# Learning What Strengthens a Minibinder Against an LprI-like Domain

The target is the lysozyme inhibitor LprI-like N-terminal domain-containing protein from Fusobacterium.

Target sequence: MKKILFTMMILFGISAFSSNSYETDLVGRMKVLEEKAQTKLDSGVTADMSNATTELSEAWENELNTVYSLLMEKLPKAEKNRLEKEQKVWLKNRNIKAKEAAKEAEGGTMEPLLFGASIKDLNEKRAIELAKRYDEIVNKK

Starting minibinder sequence: SEAERERRALRREALRRIIELLSAALERLSERAREAAAAGDGGADRAVERRIRRAEIQKRYFERRLERLPP

Predicted complex (target, then binder):
């Protein structure tokens, strides 16, 4: 009983969501990069941890900008204008939030790591949010 | 104020994240220390132990900051 149900859930999830999902592909690509970075993140060497965090932050930002561009190609003019304004505000707020997040390490060697980790998390969340919006548009056609 | 609560929430989340990262680093470093000891590589073992000590100090620092941060 549980074995059959578990198998059915796996097949249902694959056929219903993963094959046509930009979000799933994006998260999958980033999972590979996150796993590759894990040795440096776990090194206990502040510079290596910071460099790995910055590299992941930049990779998430590249994914974010790519899906933003794809959305801009698909959206009607009024929605394009709204998204453009949203993105400008989001970017300013991202930097403000990351500066605030790093305040507890201000002036120390760990400050760039806290800042970079905050930027990475904010980029990741926004990339996933925009990927979901893209999937909604493409799948409603 | 609501703005002050939001700023504190951002700091709290960052502290939790760095504590988790340092915890993972300590776990990995402990594995490497055991491997160096098993291999009889005293130089590698001592280098790893110094990194463990530094990471523990940093982790405790951020844990104390998190405890003292107002809700």
């Amino acid at each position: 009983m549980k074995k059959i149900l578990f198998t059915m859930m796996i097949l249902f999830g694959i056929s219903a969501f993963s094959s046509n999902s930009y979000e799933t592909d994006l998260v999958g690509r980033m999972k590979v990069l996150e796993e590759k970075a894990q040795t440096k993140l776990d090194s206990g060497v502040t510079a290596d941890m910071s460099n790995a965090t910055t590299e992941l932050s930049e990779a998430w930002e590249n994914e974010l900008n790519t899906v933003y561009s794809l959305l801009m190609e698909k959206l009607p003019k009024a929605e394009k204008n709204r998204l453009e304004k949203e993105q400008k505000v989001w970017l300013k707020n991202r930097n403000i939030k990351a500066k605030e997040a790093a305040k507890e390490a201000e002036g120390g060697t760990m400050e760039p790591l806290l800042f970079g980790a905050s930027i990475k998390d904010l980029n990741e969340k926004r990339a996933i949010e925009l990927a979901k919006r893209y999937d909604e548009i493409v799948n409603k056609k | 104020s609501e703005a002050e609560r939001e700023r504190r929430a951002l700091r709290r989340e960052a502290l939790r994240r760095i504590i988790e990262l340092l915890s993972a680093a300590l776990e990995r470093l402990s594995e490497r220390a055991r491997e160096a000891a098993a291999a009889g590589d005293g130089g590698a073992d001592r280098a790893v132990e110094r990194r463990i000590r530094r990471a523990e100090i940093q982790k405790r620092y951020f844990e104390r900051r998190l405890e003292r941060l107002p809700p």

Every structure here, and every call that a change raises, lowers or preserves binding, comes from computation, not from measurement.

## Ile17, Gly25, Val29 and Lys65

Q: Take the starting design as the template, meaning the best design so far. Were it to carry isoleucine in place of Arg17, glycine in place of Ala25 and valine in place of Leu29, all on helix 1, plus lysine in place of Arg65 on helix 2, how would it fare against the target?

A: Likely far worse than the template, which stays as it is. In the template, Arg17 forms a salt bridge with the target's Asp121, and Arg65 forms one with the target's Glu104. The variant has no reliably predicted placement, so its new contacts can't be read. Isoleucine has no charge to offer Asp121, which may contribute, but four substitutions arrive together.

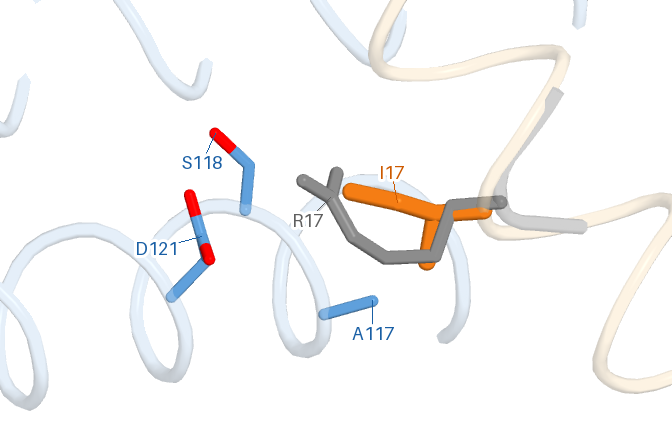
Close-up of isoleucine in place of Arg17, laid onto the earlier design's pose, with the old side chain gray, the new one orange and the target's Ala117, Ser118 and Asp121 blue. Here and below, any dashes link polar atoms that lie close in one sampled model; the text counts only contacts that most of the models share.

## Met10, Ala11, Met21 and Val51

Q: What's the predicted binding verdict on methionine in place of Leu10, alanine in place of Arg11 and methionine in place of Leu21 on helix 1, with valine in place of Arg51 on helix 2?

A: Strongly unfavorable: much weaker binding is expected, and the template is unchanged. Arg11 makes salt bridges with the target's Glu100 and Glu104, while Leu10 rests against the target's Lys97 and Glu100. The model can't settle on a pose for the variant. Alanine is small and uncharged, so losing Arg11's pairing is a plausible reason, though not an isolated one.

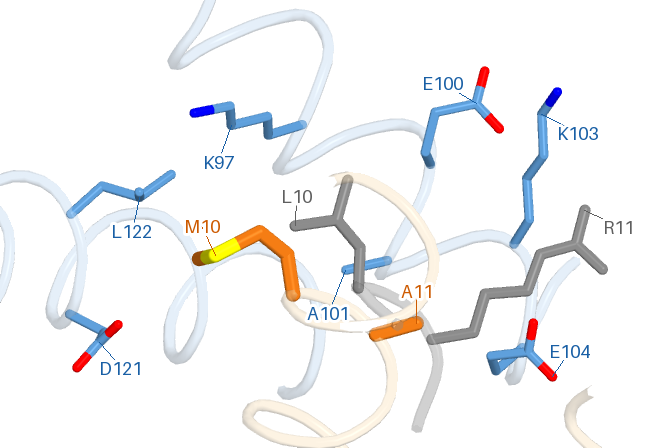
Close-up of alanine in place of Arg11 and methionine in place of Leu10, with the target's Lys97, Glu100, Ala101, Lys103, Glu104, Asp121 and Leu122 drawn.

## Asn58, Phe61 and Ile69

Q: Following asparagine in place of Gln58 and phenylalanine in place of Tyr61 on helix 2, and isoleucine in place of Leu69 in the tail loop, how does the binder compare with the template?

A: It is predicted to bind better, so all three substitutions are carried forward. Asn58 keeps Gln58's contact with the target's Met110, and Phe61 stays only lightly in touch with Glu104, as Tyr61 was. Ile69 now sits firmly against that same glutamate. These are small shifts, and the contacts don't show which substitution brings the gain.

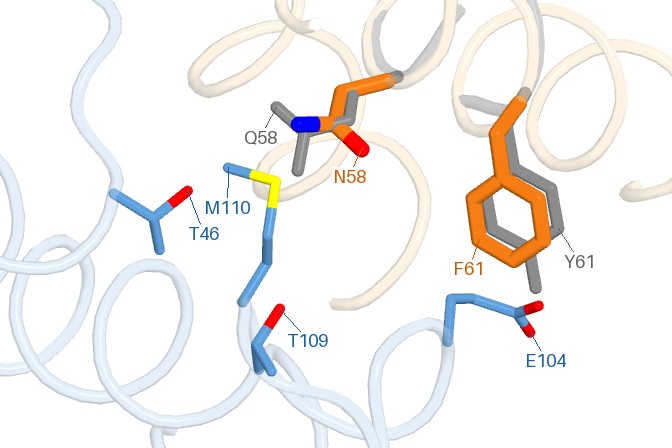
Close-up of asparagine in place of Gln58 and phenylalanine in place of Tyr61, with the target's Thr46, Glu104, Thr109 and Met110 drawn.

## Arg24 and Gln55

Q: Were the binder to carry arginine in place of Ala24 on helix 1 and glutamine in place of Ala55 on helix 2, how would it fare?

A: Likely better than the template, and both substitutions are kept. Ala24 only grazes the target's Asp42, and Arg24 finds no steady partner. Ala55 touches nothing, whereas Gln55's side chain hydrogen-bonds to the backbone of the target's Leu41 and lies against Gly44. A longer, polar side chain probably suits this spot, but the pair is tested together.

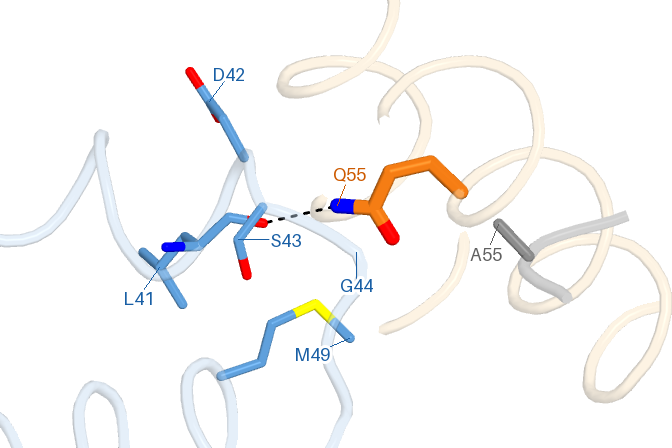
Close-up of glutamine in place of Ala55, with the target's Leu41, Asp42, Ser43, Gly44 and Met49 drawn.

## Met22 and Lys55

Q: What's the predicted verdict on methionine in place of Leu22 on helix 1 and lysine in place of Gln55 on helix 2?

A: Strongly unfavorable: binding is expected to be much weaker, and the template stands. Yet the new contacts look respectable. Met22 reaches the target's Met110, where Leu22 only brushed Met49. Lys55 hydrogen-bonds to Thr46 and to the backbone of Gly44, in exchange for Gln55's bond to the backbone of Leu41. Asn58 loses its contact with Met110, but nothing here explains so large a drop.

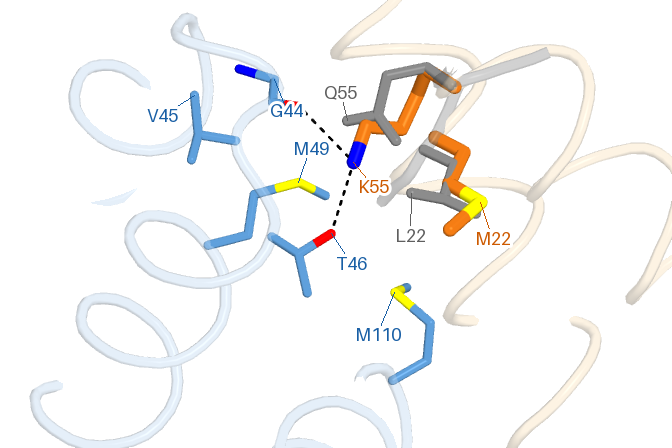
Close-up of lysine in place of Gln55 and methionine in place of Leu22, with the old binder laid onto the new pose and the target's Gly44, Val45, Thr46, Met49 and Met110 drawn.

## His7, Tyr10, Met14 and His15

Q: Following histidine in place of Arg7, tyrosine in place of Leu10, methionine in place of Ala14 and histidine in place of Leu15, all on helix 1, how does the binder compare with the template?

A: It is predicted to bind worse, so the template stays. Tyr10 gains plenty: contact with the target's Lys97, Ala101 and Leu122, and hydrogen bonds to Asp121 and the backbone of Ser118. Met14 also spreads onto Ala117 and Ser118. Against that, His15 has only light contact where Leu15 sat on Glu104, and neighboring Arg11 loses its salt bridge with Glu104. That lost charge pairing may outweigh the gains.

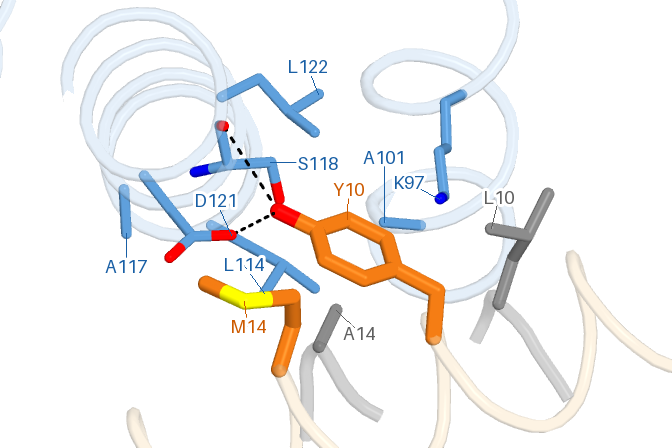
Close-up of tyrosine in place of Leu10 and methionine in place of Ala14, with the target's Lys97, Ala101, Leu114, Ala117, Ser118, Asp121 and Leu122 drawn.

## Asn10, Gln15 and Pro58

Q: Were the binder to carry asparagine in place of Leu10 and glutamine in place of Leu15 on helix 1, and proline in place of Asn58 on helix 2, how would it fare?

A: Likely far worse than the template, which is retained. The template's Asn58 side chain hydrogen-bonds to the backbone of the target's Gly44 and touches Met110; Leu10 and Leu15 lie along Lys97, Glu100 and Glu104. No dependable pose emerges for the variant. Proline's side chain can't make Asn58's hydrogen bond, which may matter, but the two polar replacements are equally open to suspicion.

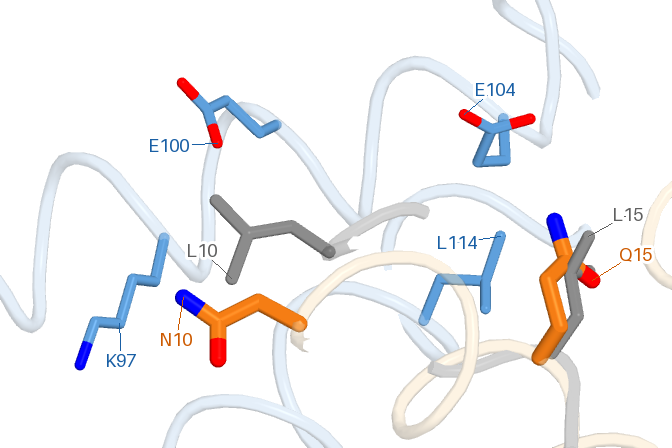
Close-up of asparagine in place of Leu10 and glutamine in place of Leu15, with the target's Lys97, Glu100, Glu104 and Leu114 drawn.

## Pro17, Ala18 and Ala62

Q: What's the predicted verdict on proline in place of Arg17 and alanine in place of Ile18 on helix 1, with alanine in place of Phe62 on helix 2?

A: Indifferent: no real change is expected, and the template stays. Pro17 gives up the salt bridge with the target's Asp121 but touches Ala117, Ser118 and Asp121. Ala18 keeps Leu114 and drops Leu113. Ala62 loses all of Phe62's contacts with Met110, Leu113 and Leu114. Phe61 gains Ala105 and Gln55 gains Met49, which perhaps offsets some of the loss.

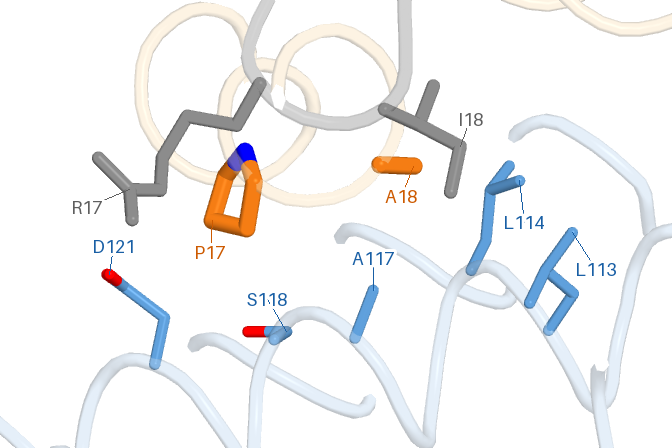
Close-up of proline in place of Arg17 and alanine in place of Ile18, with the target's Leu113, Leu114, Ala117, Ser118 and Asp121 drawn.

## Ser11 and Val58

Q: Following serine in place of Arg11 on helix 1 and valine in place of Asn58 on helix 2, how does the binder compare with the template?

A: It is predicted to bind far worse, and the template is kept. Arg11 pairs with the target's Glu100 and Glu104, and Asn58 hydrogen-bonds to the backbone of Gly44. The variant's placement is too uncertain to read. Serine is short and uncharged, so it can't replace the salt bridges; valine's side chain can't replace the hydrogen bond. Either loss could be responsible.

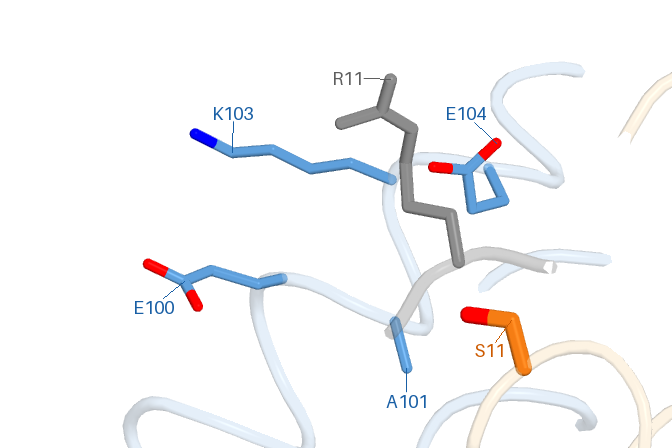
Close-up of serine in place of Arg11, with the target's Glu100, Ala101, Lys103 and Glu104 drawn.

## Gln10, His15, His28 and Asn51

Q: Were the binder to carry glutamine in place of Leu10, histidine in place of Leu15 and histidine in place of Arg28 on helix 1, and asparagine in place of Arg51 on helix 2, how would it fare?

A: Likely far worse than the template, which remains. Arg28 forms a salt bridge with the target's Asp42 and also touches Gln38; Arg51 leans on Ser43. Once more the modelled pose can't be trusted. Histidine is often uncharged near neutral pH, so a weaker attraction to Asp42 may play a part among the four substitutions.

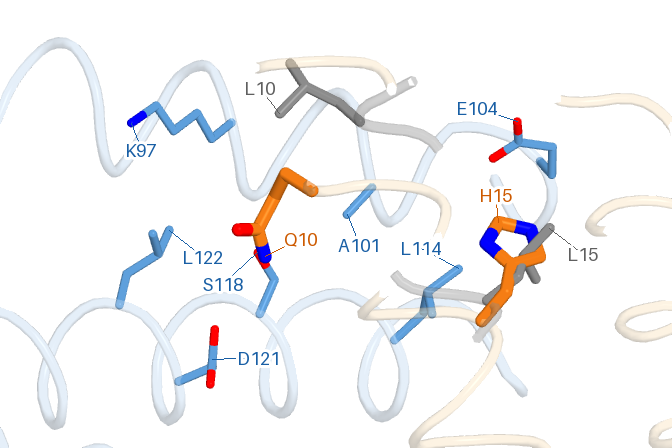
Close-up of glutamine in place of Leu10 and histidine in place of Leu15, with the target's Lys97, Ala101, Glu104, Leu114, Ser118, Asp121 and Leu122 drawn.

## Lys51, Leu55, Tyr61 and Leu69

Q: What's the predicted verdict on lysine in place of Arg51, leucine in place of Gln55 and tyrosine in place of Phe61 on helix 2, plus leucine in place of Ile69 in the tail?

A: Indifferent: binding is expected to hold level, so the template stays. Lys51 keeps the target's Ser43. Leu55 swaps a hydrogen bond for greasy contact with Asp42, Gly44 and Met49. Tyr61 holds Met110 and adds Ala105, while Leu69 loosens its hold on Glu104. The gains and losses plausibly balance.

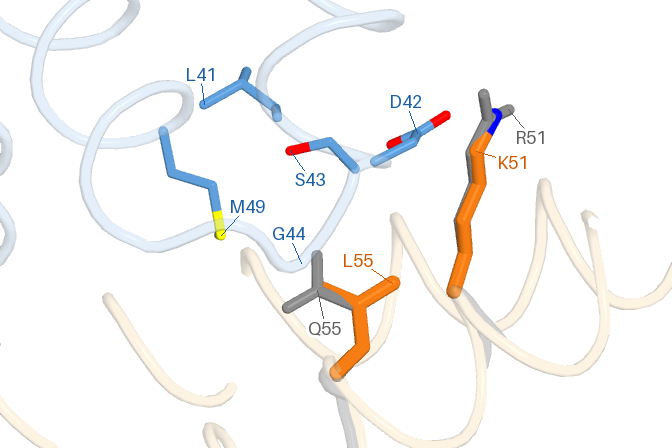
Close-up of leucine in place of Gln55 and lysine in place of Arg51, with the target's Leu41, Asp42, Ser43, Gly44 and Met49 drawn.

## His17 and Gln61

Q: Following histidine in place of Arg17 on helix 1 and glutamine in place of Phe61 on helix 2, how does the binder compare with the template?

A: It is predicted to bind far worse, and the template is unchanged. His17 trades the salt bridge with the target's Asp121 for contact with Ala117. Gln61 makes no steady contact where Phe61 sat on Met110. Proline at 17 also gave up the salt bridge without an expected penalty, so the lost aromatic contact at 61 is the likelier suspect, though not a proven one.

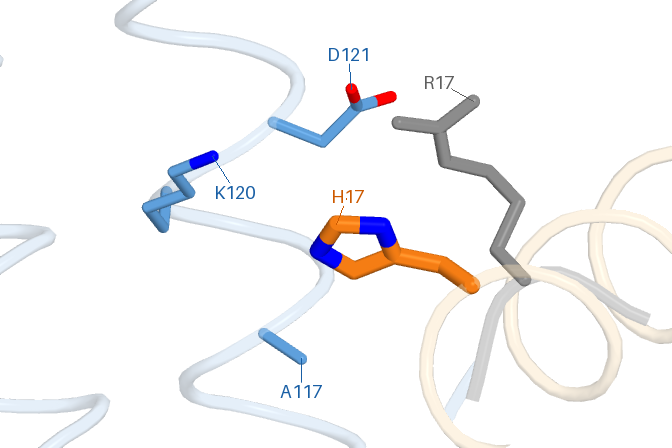
Close-up of histidine in place of Arg17, with the target's Ala117, Lys120 and Asp121 drawn.

## Phe10, Ile14, Val25 and Lys28

Q: Were the binder to carry phenylalanine in place of Leu10, isoleucine in place of Ala14, valine in place of Ala25 and lysine in place of Arg28, all on helix 1, how would it fare?

A: Likely better than the template, so all four are carried forward. Phe10 keeps the target's Lys97 and adds Ala101, Ser118 and Leu122. Ile14 moves from Ala101 to Ser118, and Val25 stays on Asp42. Lys28 still touches Asp42 but loses Arg28's salt bridge. Phe10's larger greasy surface is a plausible source of the gain, though the four are not separated.

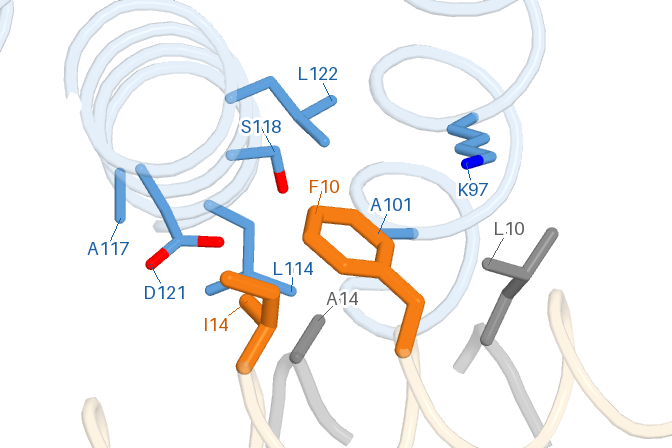
Close-up of phenylalanine in place of Leu10 and isoleucine in place of Ala14, with the target's Lys97, Ala101, Leu114, Ala117, Ser118, Asp121 and Leu122 drawn.

## Ile10, Tyr11, Trp62 and Lys65

Q: What's the predicted verdict on isoleucine in place of Phe10 and tyrosine in place of Arg11 on helix 1, with tryptophan in place of Phe62 and lysine in place of Arg65 on helix 2?

A: Strongly unfavorable: much weaker binding is expected, and the template stays. Arg11 pairs with the target's Glu100 and Glu104, and Arg65 with Glu104 and Glu106. The variant yields no pose worth interpreting. Tyrosine normally carries no charge, so it can't answer those glutamates as Arg11 does; that may be one cause among several.

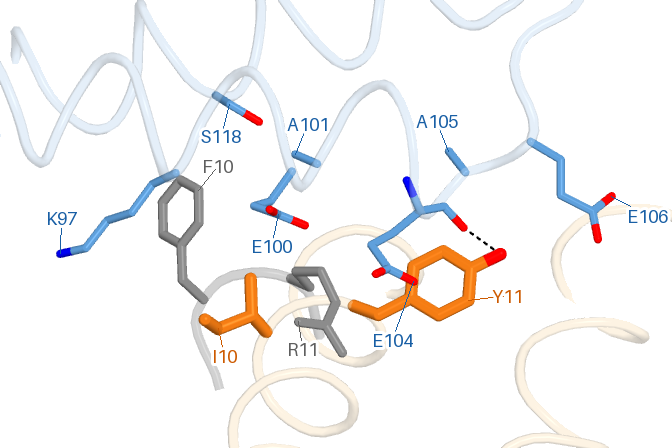
Close-up of tyrosine in place of Arg11 and isoleucine in place of Phe10, with the target's Lys97, Glu100, Ala101, Glu104, Ala105, Glu106 and Ser118 drawn.

## Ser24, Ala25, Gln32 and Leu62

Q: Following serine in place of Arg24, alanine in place of Val25 and glutamine in place of Arg32 on helix 1, and leucine in place of Phe62 on helix 2, how does the binder compare with the template?

A: It is predicted to bind comparably, and the template is retained. Ser24 replaces a salt bridge to the target's Asp42 with a hydrogen bond, and Ala25 still touches that residue. Gln32 loses Arg32's hydrogen bond to the backbone of Ser43. Leu62 keeps Met110 but drops Ala105 and Leu114. Ile14 gains Ala117 and Asp121, which may compensate.

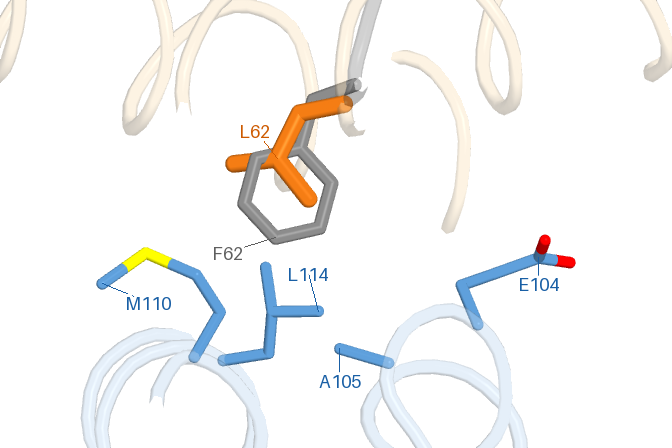
Close-up of leucine in place of Phe62, with the target's Glu104, Ala105, Met110 and Leu114 drawn.

## Lys32 and Tyr62

Q: Were the binder to carry lysine in place of Arg32 on helix 1 and tyrosine in place of Phe62 on helix 2, how would it fare?

A: Likely far worse than the template, which stands. Tyr62 touches the same target residues as Phe62: Ala105, Met110 and Leu114. Lys32 loses the hydrogen bond to the backbone of Ser43, but Gln32 lost it too, with no expected penalty. The contacts therefore leave the drop unexplained. Tyrosine's added polar hydroxyl near greasy residues is one possibility.

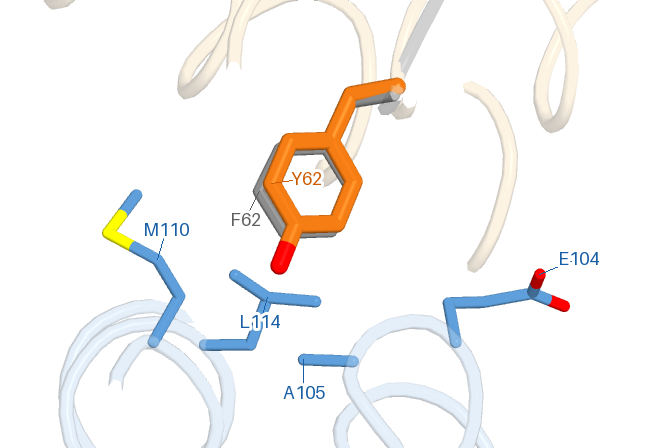
Close-up of tyrosine in place of Phe62, with the target's Glu104, Ala105, Met110 and Leu114 drawn.

## Val18, Gln32 and Leu62

Q: What's the predicted verdict on valine in place of Ile18 and glutamine in place of Arg32 on helix 1, with leucine in place of Phe62 on helix 2?

A: Indifferent: no real change is expected, and the template stays. Val18 holds both of Ile18's partners, the target's Leu113 and Leu114. Gln32 again lacks a steady contact, and Leu62 again keeps only Met110. Valine is only slightly smaller than isoleucine and just as greasy, which probably explains why that swap is tolerated.

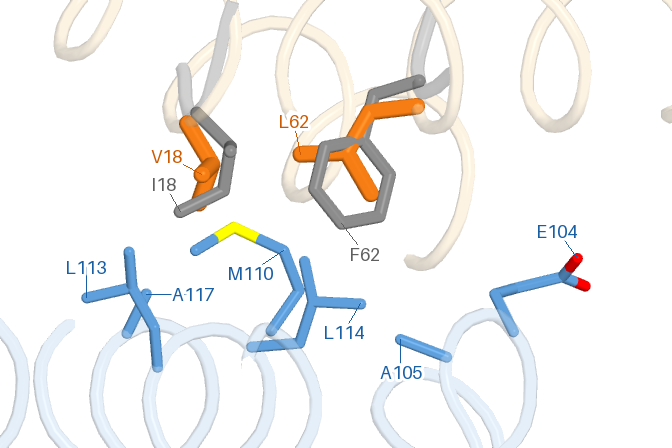
Close-up of valine in place of Ile18 and leucine in place of Phe62, with the target's Glu104, Ala105, Met110, Leu113, Leu114 and Ala117 drawn.

## Met7, Glu17 and Gln54

Q: Following methionine in place of Arg7 and glutamic acid in place of Arg17 on helix 1, and glutamine in place of Arg54 on helix 2, how does the binder compare with the template?

A: It is predicted to bind comparably, so the template is unchanged. Met7 loses the salt bridge with the target's Glu100 but lies against both it and Lys97. Glu17 puts a negative charge near Asp121, where Arg17 had a salt bridge. Gln54 gives up only a faint touch on Thr46. Arg11 also loses its pairing with Glu100, so the contacts alone would not foretell a level result.

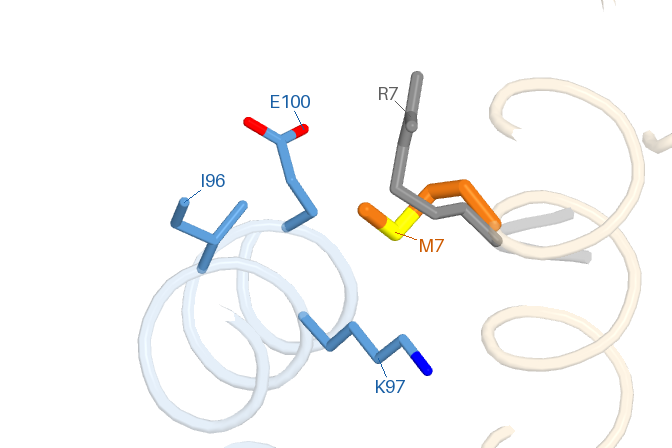
Close-up of methionine in place of Arg7, with the target's Ile96, Lys97 and Glu100 drawn.

## The best design

The overall best is the variant that brought in Phe10, Ile14, Val25 and Lys28, on top of Arg24, Gln55, Asn58, Phe61 and Ile69. It is predicted to bind far better than the starting design.

Final minibinder sequence: SEAERERRAFRREILRRIIELLSRVLEKLSERAREAAAAGDGGADRAVERRIRRQEINKRFFERRLERIPP

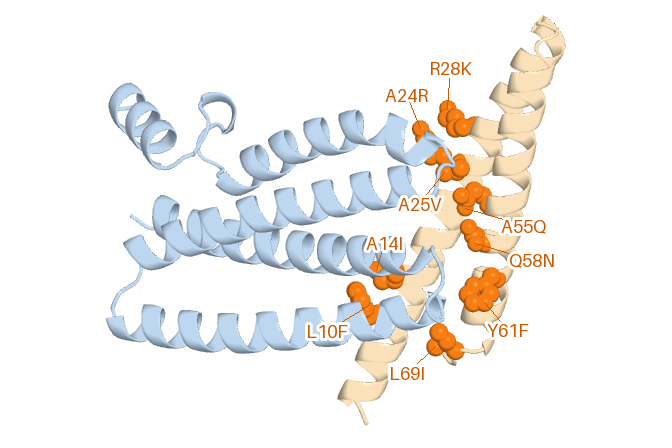
The whole final complex, with the target pale blue, the binder pale orange and the side chains that differ from the start shown as orange spheres.

## What this target wants from a binder

The predictions favor a greasy, aromatic side chain at position 10, against the target's Lys97, Ala101, Ser118 and Leu122. Phenylalanine belongs to an improved variant, while methionine, asparagine, glutamine, isoleucine and tyrosine all appear in weaker ones. At 11 they favor arginine, facing Glu100 and Glu104; alanine, serine and tyrosine each sit in a failed variant. Arg65 serves the same acidic patch, and lysine there appears only in failures. None of these substitutions is tested alone, so each lesson is a strong hint, not a proof.

On helix 2, glutamine at 55 and asparagine at 58 suit the loop around Gly44, where side chains can hydrogen-bond to the target's backbone. Leucine is tolerated at 55, but lysine there, and proline or valine at 58, are best avoided. Position 61 favors an aromatic ring near Ala105 and Met110: tyrosine is tolerated, while glutamine accompanies a large loss.

Other positions are more forgiving. Position 18 accepts smaller greasy side chains, and 62 accepts leucine or even alanine, though tyrosine and tryptophan there come with large losses. Position 17 tolerates proline and glutamic acid, so its salt bridge with Asp121 seems dispensable, even though isoleucine and histidine appear in failures. The safest course the predictions suggest is to protect the arginine at 11 and the aromatic at 10, and to explore elsewhere a few substitutions at a time.